User: What surface does this minibinder cover on its target, a bacterial transcription activator effector binding domain-containing protein?

Target: MKSKGKGRQEEFERKFRGLIERFRPALVQELRTLVATQPPPEVKILSFVIFSYWDQFPVRVFAMDDQSPDEVYFEPPFSAGVLEGAGELIPRGAIDQNAYEDAGVFTLETGARVLAEWVGECWHEAGGDEFALPAYIGHHDRSAQYDLRLKAWVDESDIWE

Starting binder: PRIETIRNEDYTVILVVFLDDGEKVIEIHIIDAKTRRLLEAIALEVTEEEADRIIEKVRELLQ

Predicted structure:
């Protein structure tokens, strides 16, 4: 019976958060470097995208203008993989993903949400509130975007014209 | 970037069309739907029209 799915959801979130938390110092340092770098004048928005496949949850930042979702700049730190080379976010075997899926937890979607909000914490710690540009993080398969300064989910339509 | 996600029982395919160093690129990530692990990643320089054709072809293959 699926009545335990809510308890399993919270359990999954705690385990997932515990694993990604290992990377907080590295991510905060990476984001500090980004925040300290003057963006080129053509860059108006930073867009971080989470790609949800298991054990990796890769994140890439794209340097965008504010008129369309097109990239306008192509050099690090504003066009790059995030935590590239840091190793697996979710080590193989650390979470029994299938057991959680069987219990009704949408592990990729839940993981992406937890990751996005955690990146917002790291952004704040890195001094991102003082950064010159708006910055957002979102799941590749959803329209909702997490505003890294406001710590709030907004709709994609609130970002682009 | 333009991002499309196409699924069937066996695969999830993520297609990302973006500019890399001024060149339009499509990255194709092929994921096992059951294990949710990456099986293959392919990157190609494309025109917008070629990207449209590739995306449509993936939709056909996964039907």
């Amino acid at each position: 019976m699926k009545s335990k799915g809510k308890g399993r959801q919270e359990e999954f979130e705690r385990k997932f958060r515990g694993l990604i938390e290992r990377f907080r110092p590295a991510l905060v340092q990476e984001l500090r470097t980004l925040v300290a770098t003057q963006p080129p004048p053509e860059v108006k928005i930073l867009s971080f995208v989470i790609f949800s496949y298991w054990d990796q949850f890769p994140v890439r930042v794209f340097a965008m203008d504010d008129q369309s979702p097109d990239e306008v700049y192509f050099e690090p730190p504003f066009s790059a993989g995030v935590l590239e080379g840091a190793g697996e976010l979710i080590p193989r075997g650390a979470i029994d993903q299938n057991a959680y899926e069987d219990a009704g937890v949408f592990t990729l979607e839940t993981g992406a949400r937890v990751l996005a909000e955690w990146v917002g914490e790291c952004w704040h710690e890195a001094g991102g509130d003082e950064f010159a540009l708006p910055a957002y993080i979102g799941h590749h398969d959803r329209s909702a975007q997490y505003d890294l300064r406001l710590k709030a989910w907004v709709d994609e339509s609130d970002i682009w014209e | 970037p333009r991002i499309e996600t196409i699924r069937n029982e066996d695969y999830t395919v993520i297609l990302v069309v973006f500019l890399d160093d001024g060149e339009k690129v499509i990255e194709i990530h092929i994921i096992d739907a059951k294990t949710r692990r990456l099986l293959e990643a392919i990157a190609l320089e494309v025109t917008e029209e070629e990207a449209d054709r590739i995306i449509e072809k993936v939709r056909e293959l996964l039907q």

Reply: Its three strands and their loops cover the target's aromatic F51, Y53 and F62, with H140 and several charged residues nearby. All structures and binding outcomes here are computed, not measured.

User: Taking the best design so far as the template each time, which way does binding move with G22S/L38V?

Reply: Sharply downward, in the prediction. Loop residue G22 only grazes target F74, while L38 rests on target Y53. The mutant cannot be placed reliably, and either mutation could be responsible.

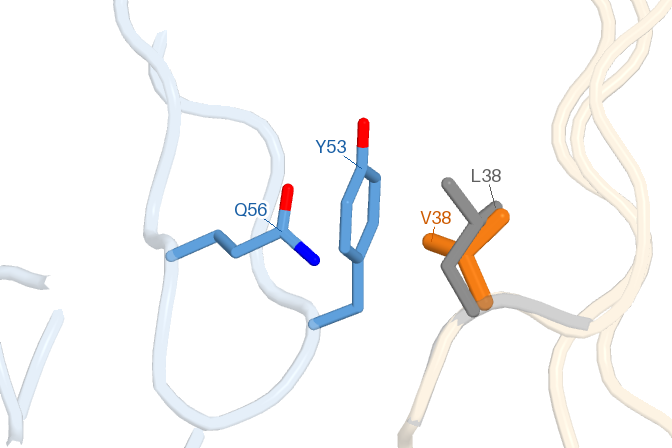
L38V near target Y53 and Q56, overlaid on the template's pose, with the old side chain gray, the new orange and target residues blue. The close-ups each come from a single predicted structure, whose polar contacts are dashed; only those that persist from model to model count as bonds in the text.

User: Gain, loss or no change from I14V/F18R?

Reply: A large predicted loss, with no dependable pose. On the second strand, I14 lies against target F51 and H140, and F18 against target R60 and F62. Valine offers less surface and arginine may repel R60, though their effects cannot be separated.

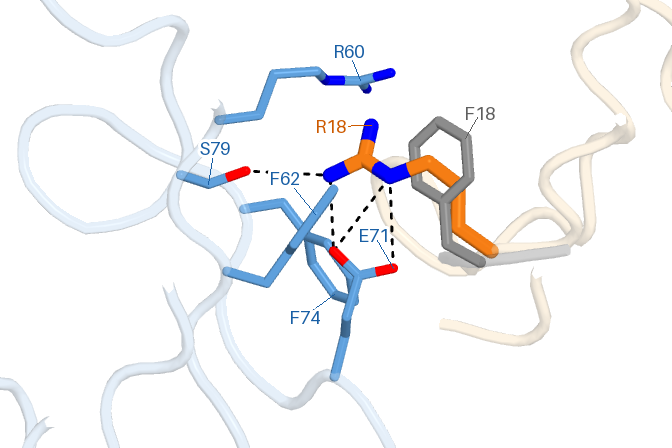
F18R with target R60, F62 and E71.

User: Should we expect L15V/D21Y to improve the binder?

Reply: Yes, improvement is expected, and this becomes the template. Strand position 15 makes no lasting contact either way. Loop residue D21 sits near target E75, whereas tyrosine leans on target P77. Relieving that repulsion plausibly helps, but L15V may contribute.

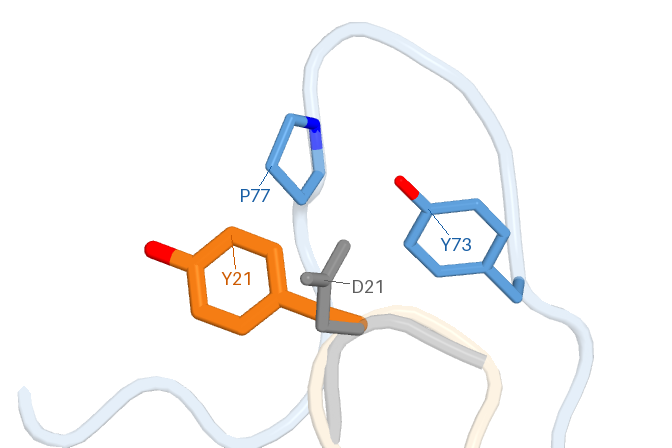
D21Y with target Y73 and P77, the old binder overlaid on the new pose.

User: What is the expected affinity change for Y21L?

Reply: None to speak of, so tyrosine stays. Leucine gives up target P77 and just brushes target Y73, while binder H29 regains contact with target Y53. The ring on P77 seems dispensable.

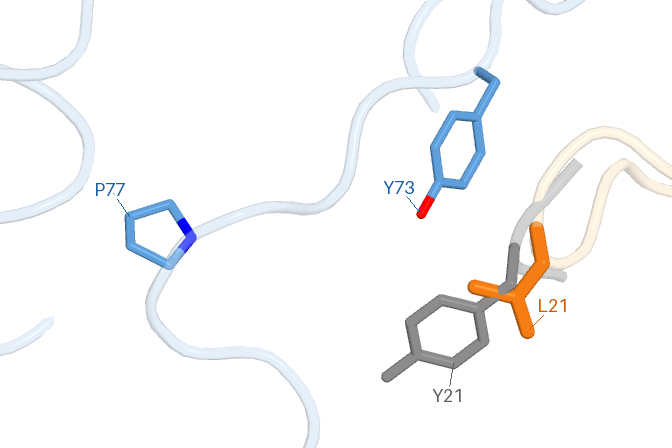
Y21L with target Y73 and P77.

User: After P1W/T35N, does binding go down?

Reply: Yes, predicted binding drops steeply, leaving no trustworthy pose. The terminal P1 nestles against target F62 and M64, while loop residue T35 has no regular partner. Tryptophan may be too bulky there, but T35N could also disturb its loop.

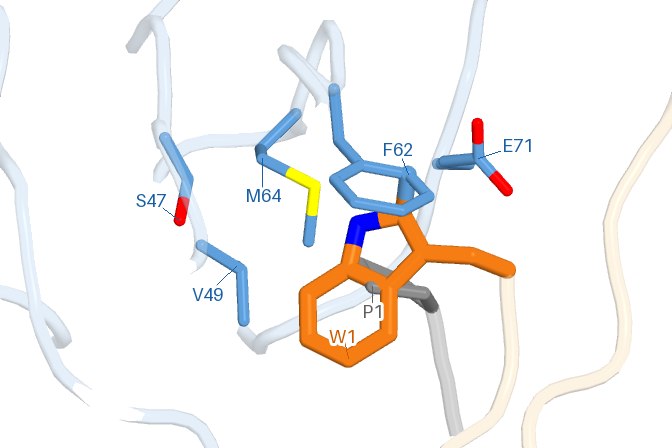
P1W with target F62, M64 and E71.

User: Where does R7H/I14M/R36Y take binding?

Reply: Downward, as modelled. On the first strand, R7 loses its salt bridge to target D141. M14 keeps target F51 and H140 and adds Y53. Loop residue 36 gains a backbone hydrogen bond to target W54 but loses its hydrogen bond to Q97 and salt bridge to E101. The lost charge pairs may outweigh the additions.

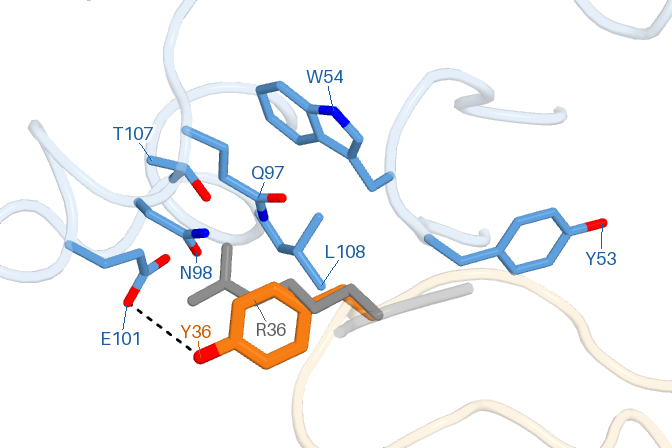
R36Y with target W54, Q97, E101 and L108.

User: Is T12W/F18D/R36N a gain, a loss or neither?

Reply: A heavy predicted loss, without a credible pose. Strand residue T12 has no consistent contact to lose, but aspartate removes the ring lying on target F62, and asparagine probably cannot replace R36's reach to target E101 and L108. No single culprit emerges.

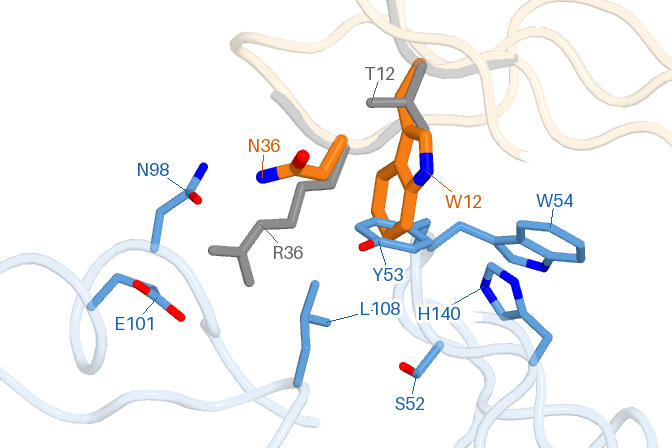
R36N and T12W with target Y53, W54, E101 and L108, overlaid on the template's pose.

User: Would V16K improve the binder?

Reply: No, expect a severe decline. The lysine, on the second strand, still touches target F51, as valine does, but binder I14 loses F51 and binder T5 loses target H140. A charge on this greasy patch probably unsettles the surrounding packing.

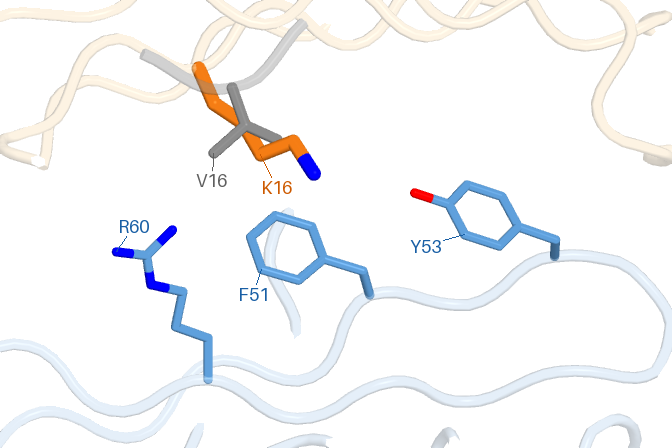
V16K with target F51, Y53 and R60.

User: What affinity change is expected for L19K/D20W/L38D?

Reply: An increase, making this the template. At the second strand's end, K19 keeps the backbone hydrogen bond to target E71 and trades leucine's packing on E71 and Y73 for a salt bridge to D70. Positions 20 and 38 lack stable contacts beforehand; now W20 skims target F74 and S79, and D38 pairs with target R92. The new charge pairs may offset binder T5's lost contacts with target H140 and D141.

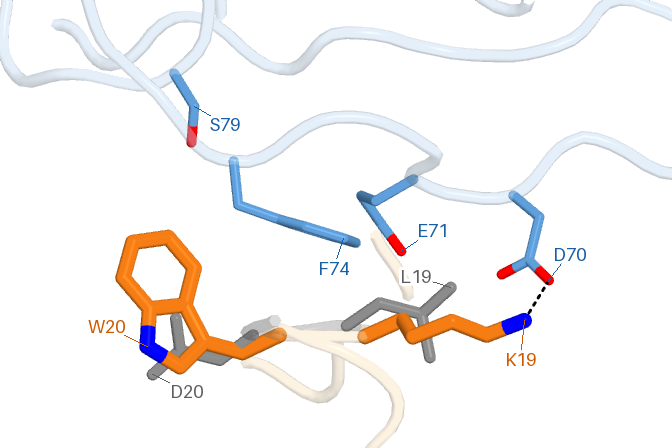
L19K and D20W with target D70, E71, F74 and S79, the old binder overlaid on the new pose.

User: Does binding fall after R37L/R53K/R59K?

Reply: Yes, the prediction falls a long way. Loop residue R37 forms a salt bridge with target D55 and lies against target R92 despite their like charges; leucine does neither. That is the likeliest cause, although the two helix mutations, which make no persistent target contact, might affect the fold.

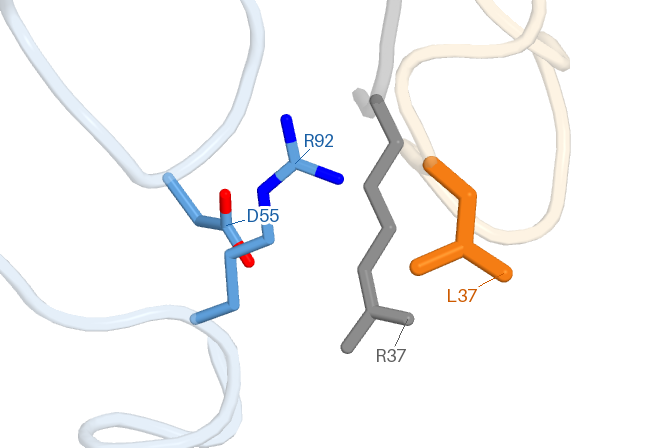
R37L with target D55 and R92.

User: Which direction does binding move with K57A?

Reply: Downward, by prediction. Neither side chain at this helix position engages the target. Binder R36 loses its packing on target W54, but the contacts do not explain why.

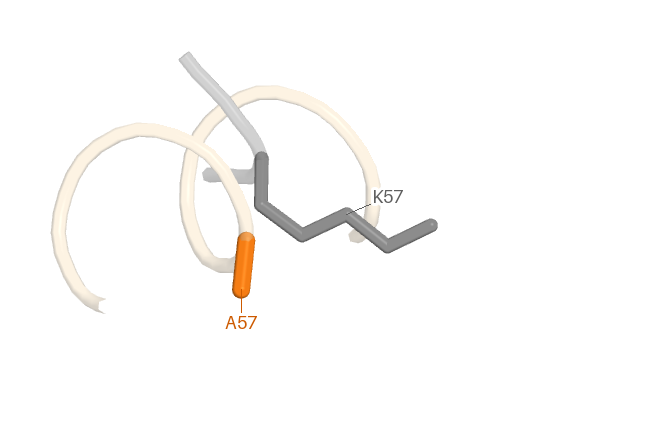
K57A, with no target residue close enough to draw.

User: Gain, loss or no change from K19M?

Reply: A predicted loss. Methionine retains the backbone bond to target E71 and lies against E71 and F74, but cannot pair with D70. Binder R36 and R37 also lose some packing. This single mutation suggests that the positive charge matters here.

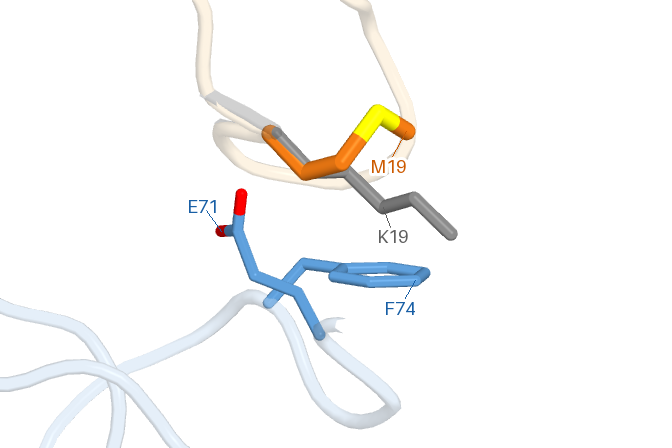
K19M with target E71 and F74, the old binder overlaid on the new pose.

User: If we introduce F18Y, should the binder improve?

Reply: No, expect no meaningful change, so phenylalanine stays. Both rings sit against target F62 and E71, and the hydroxyl finds no new partner.

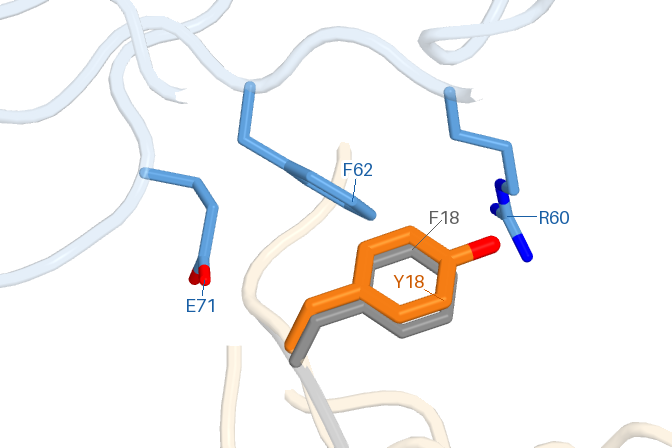
F18Y with target R60, F62 and E71.

User: How is affinity expected to change with I14A/K34L?

Reply: It decreases greatly. I14 touches target F51, Y53, W54 and H140, and alanine holds none of them. Loop position 34 only grazes target N98 either way. Lost packing at 14 is the probable cause, despite binder W20 gaining target S79 and A80, though K34L may share the blame.

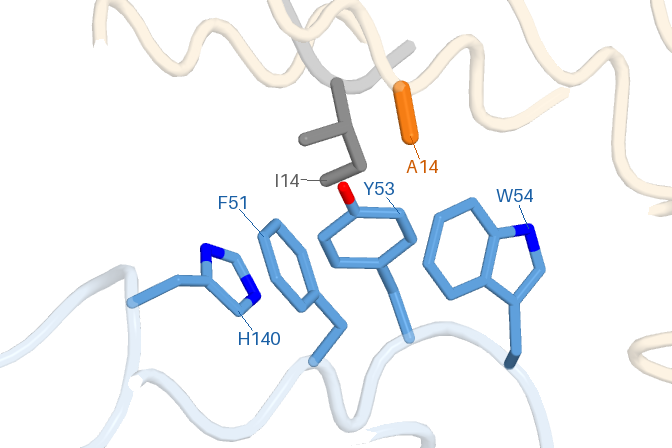
I14A with target F51, Y53, W54 and H140.

User: After Y21K, does binding go down?

Reply: No, predicted binding goes up, and this becomes the template. Tyrosine by now only brushes target F74 and E75. Lysine lies along target Y73, and binder W20 settles onto target S79. Closer packing may explain it, perhaps helped by a positive charge near acidic residues, although lysine forms no salt bridge.

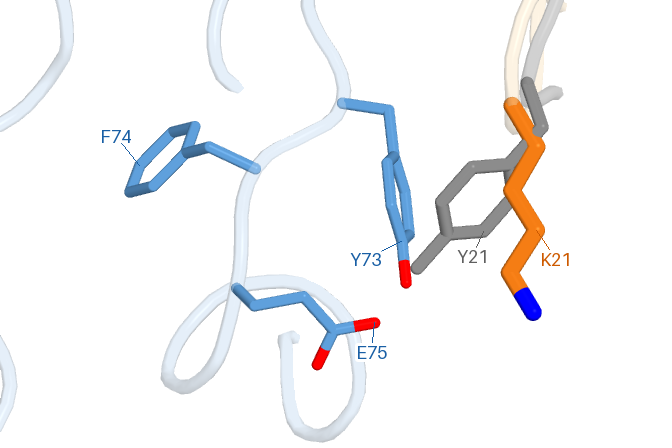
Y21K with target Y73, F74 and E75.

User: Which way does binding move with T12I/W20L/R37E?

Reply: Far downward in the prediction, and the pose shifts. Position 12 stays on target Y53, but L20 loses tryptophan's hold on target Y73 and S79, and E37 scarcely reaches target R92 despite its opposite charge. Binder T5 and R7 leave Y53, and new contacts elsewhere apparently fail to compensate. The three effects cannot be untangled.

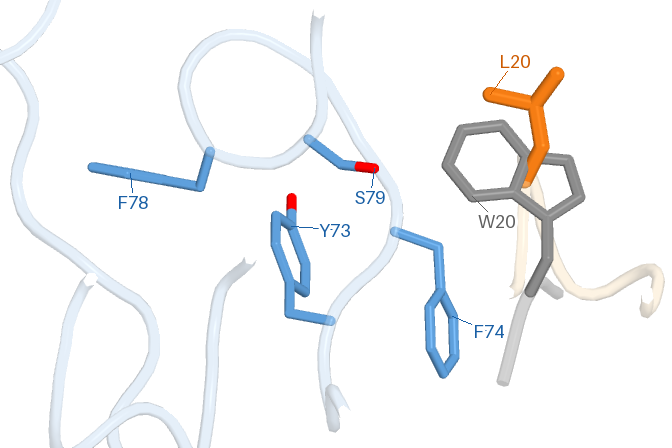
W20L with target Y73, F74 and S79.

User: Which design comes out best?

Reply: The one carrying L15V/L19K/D20W/D21K/L38D, predicted to bind far better than the start, with a confidently modelled interface.

Final binder: PRIETIRNEDYTVIVVVFKWKGEKVIEIHIIDAKTRRDLEAIALEVTEEEADRIIEKVRELLQ

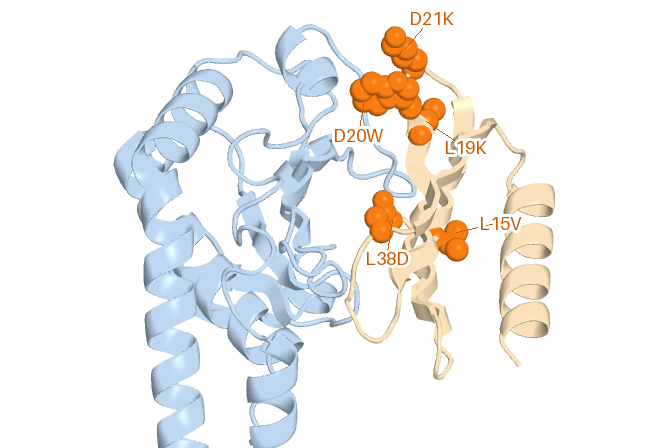
The final complex, target pale blue and binder pale orange, with side chains that differ from the start as orange spheres.

User: What does this target want from a binder?

Reply: The predictions favor a nonpolar strand face, with binder I3, I14 and V16 on target F51, and I14 and I31 on target Y53 and W54. Binder position 18 suits phenylalanine or tyrosine against target F62, beside a compact P1.

At one edge, they favor lysine at binder 19 near target D70, with W20 and K21 against target Y73. At the other, they favor keeping binder R36, which reaches target D55, Q97, T107 and L108, and R37 beside target R92. Binder D38 ends up against target W54, with its own contribution untested.

They argue against lysine at binder 16 and, less certainly because other mutations come along, against shrinking 14, charging 18 or replacing R36 or R37. Even binder K57, away from the interface, appears worth keeping.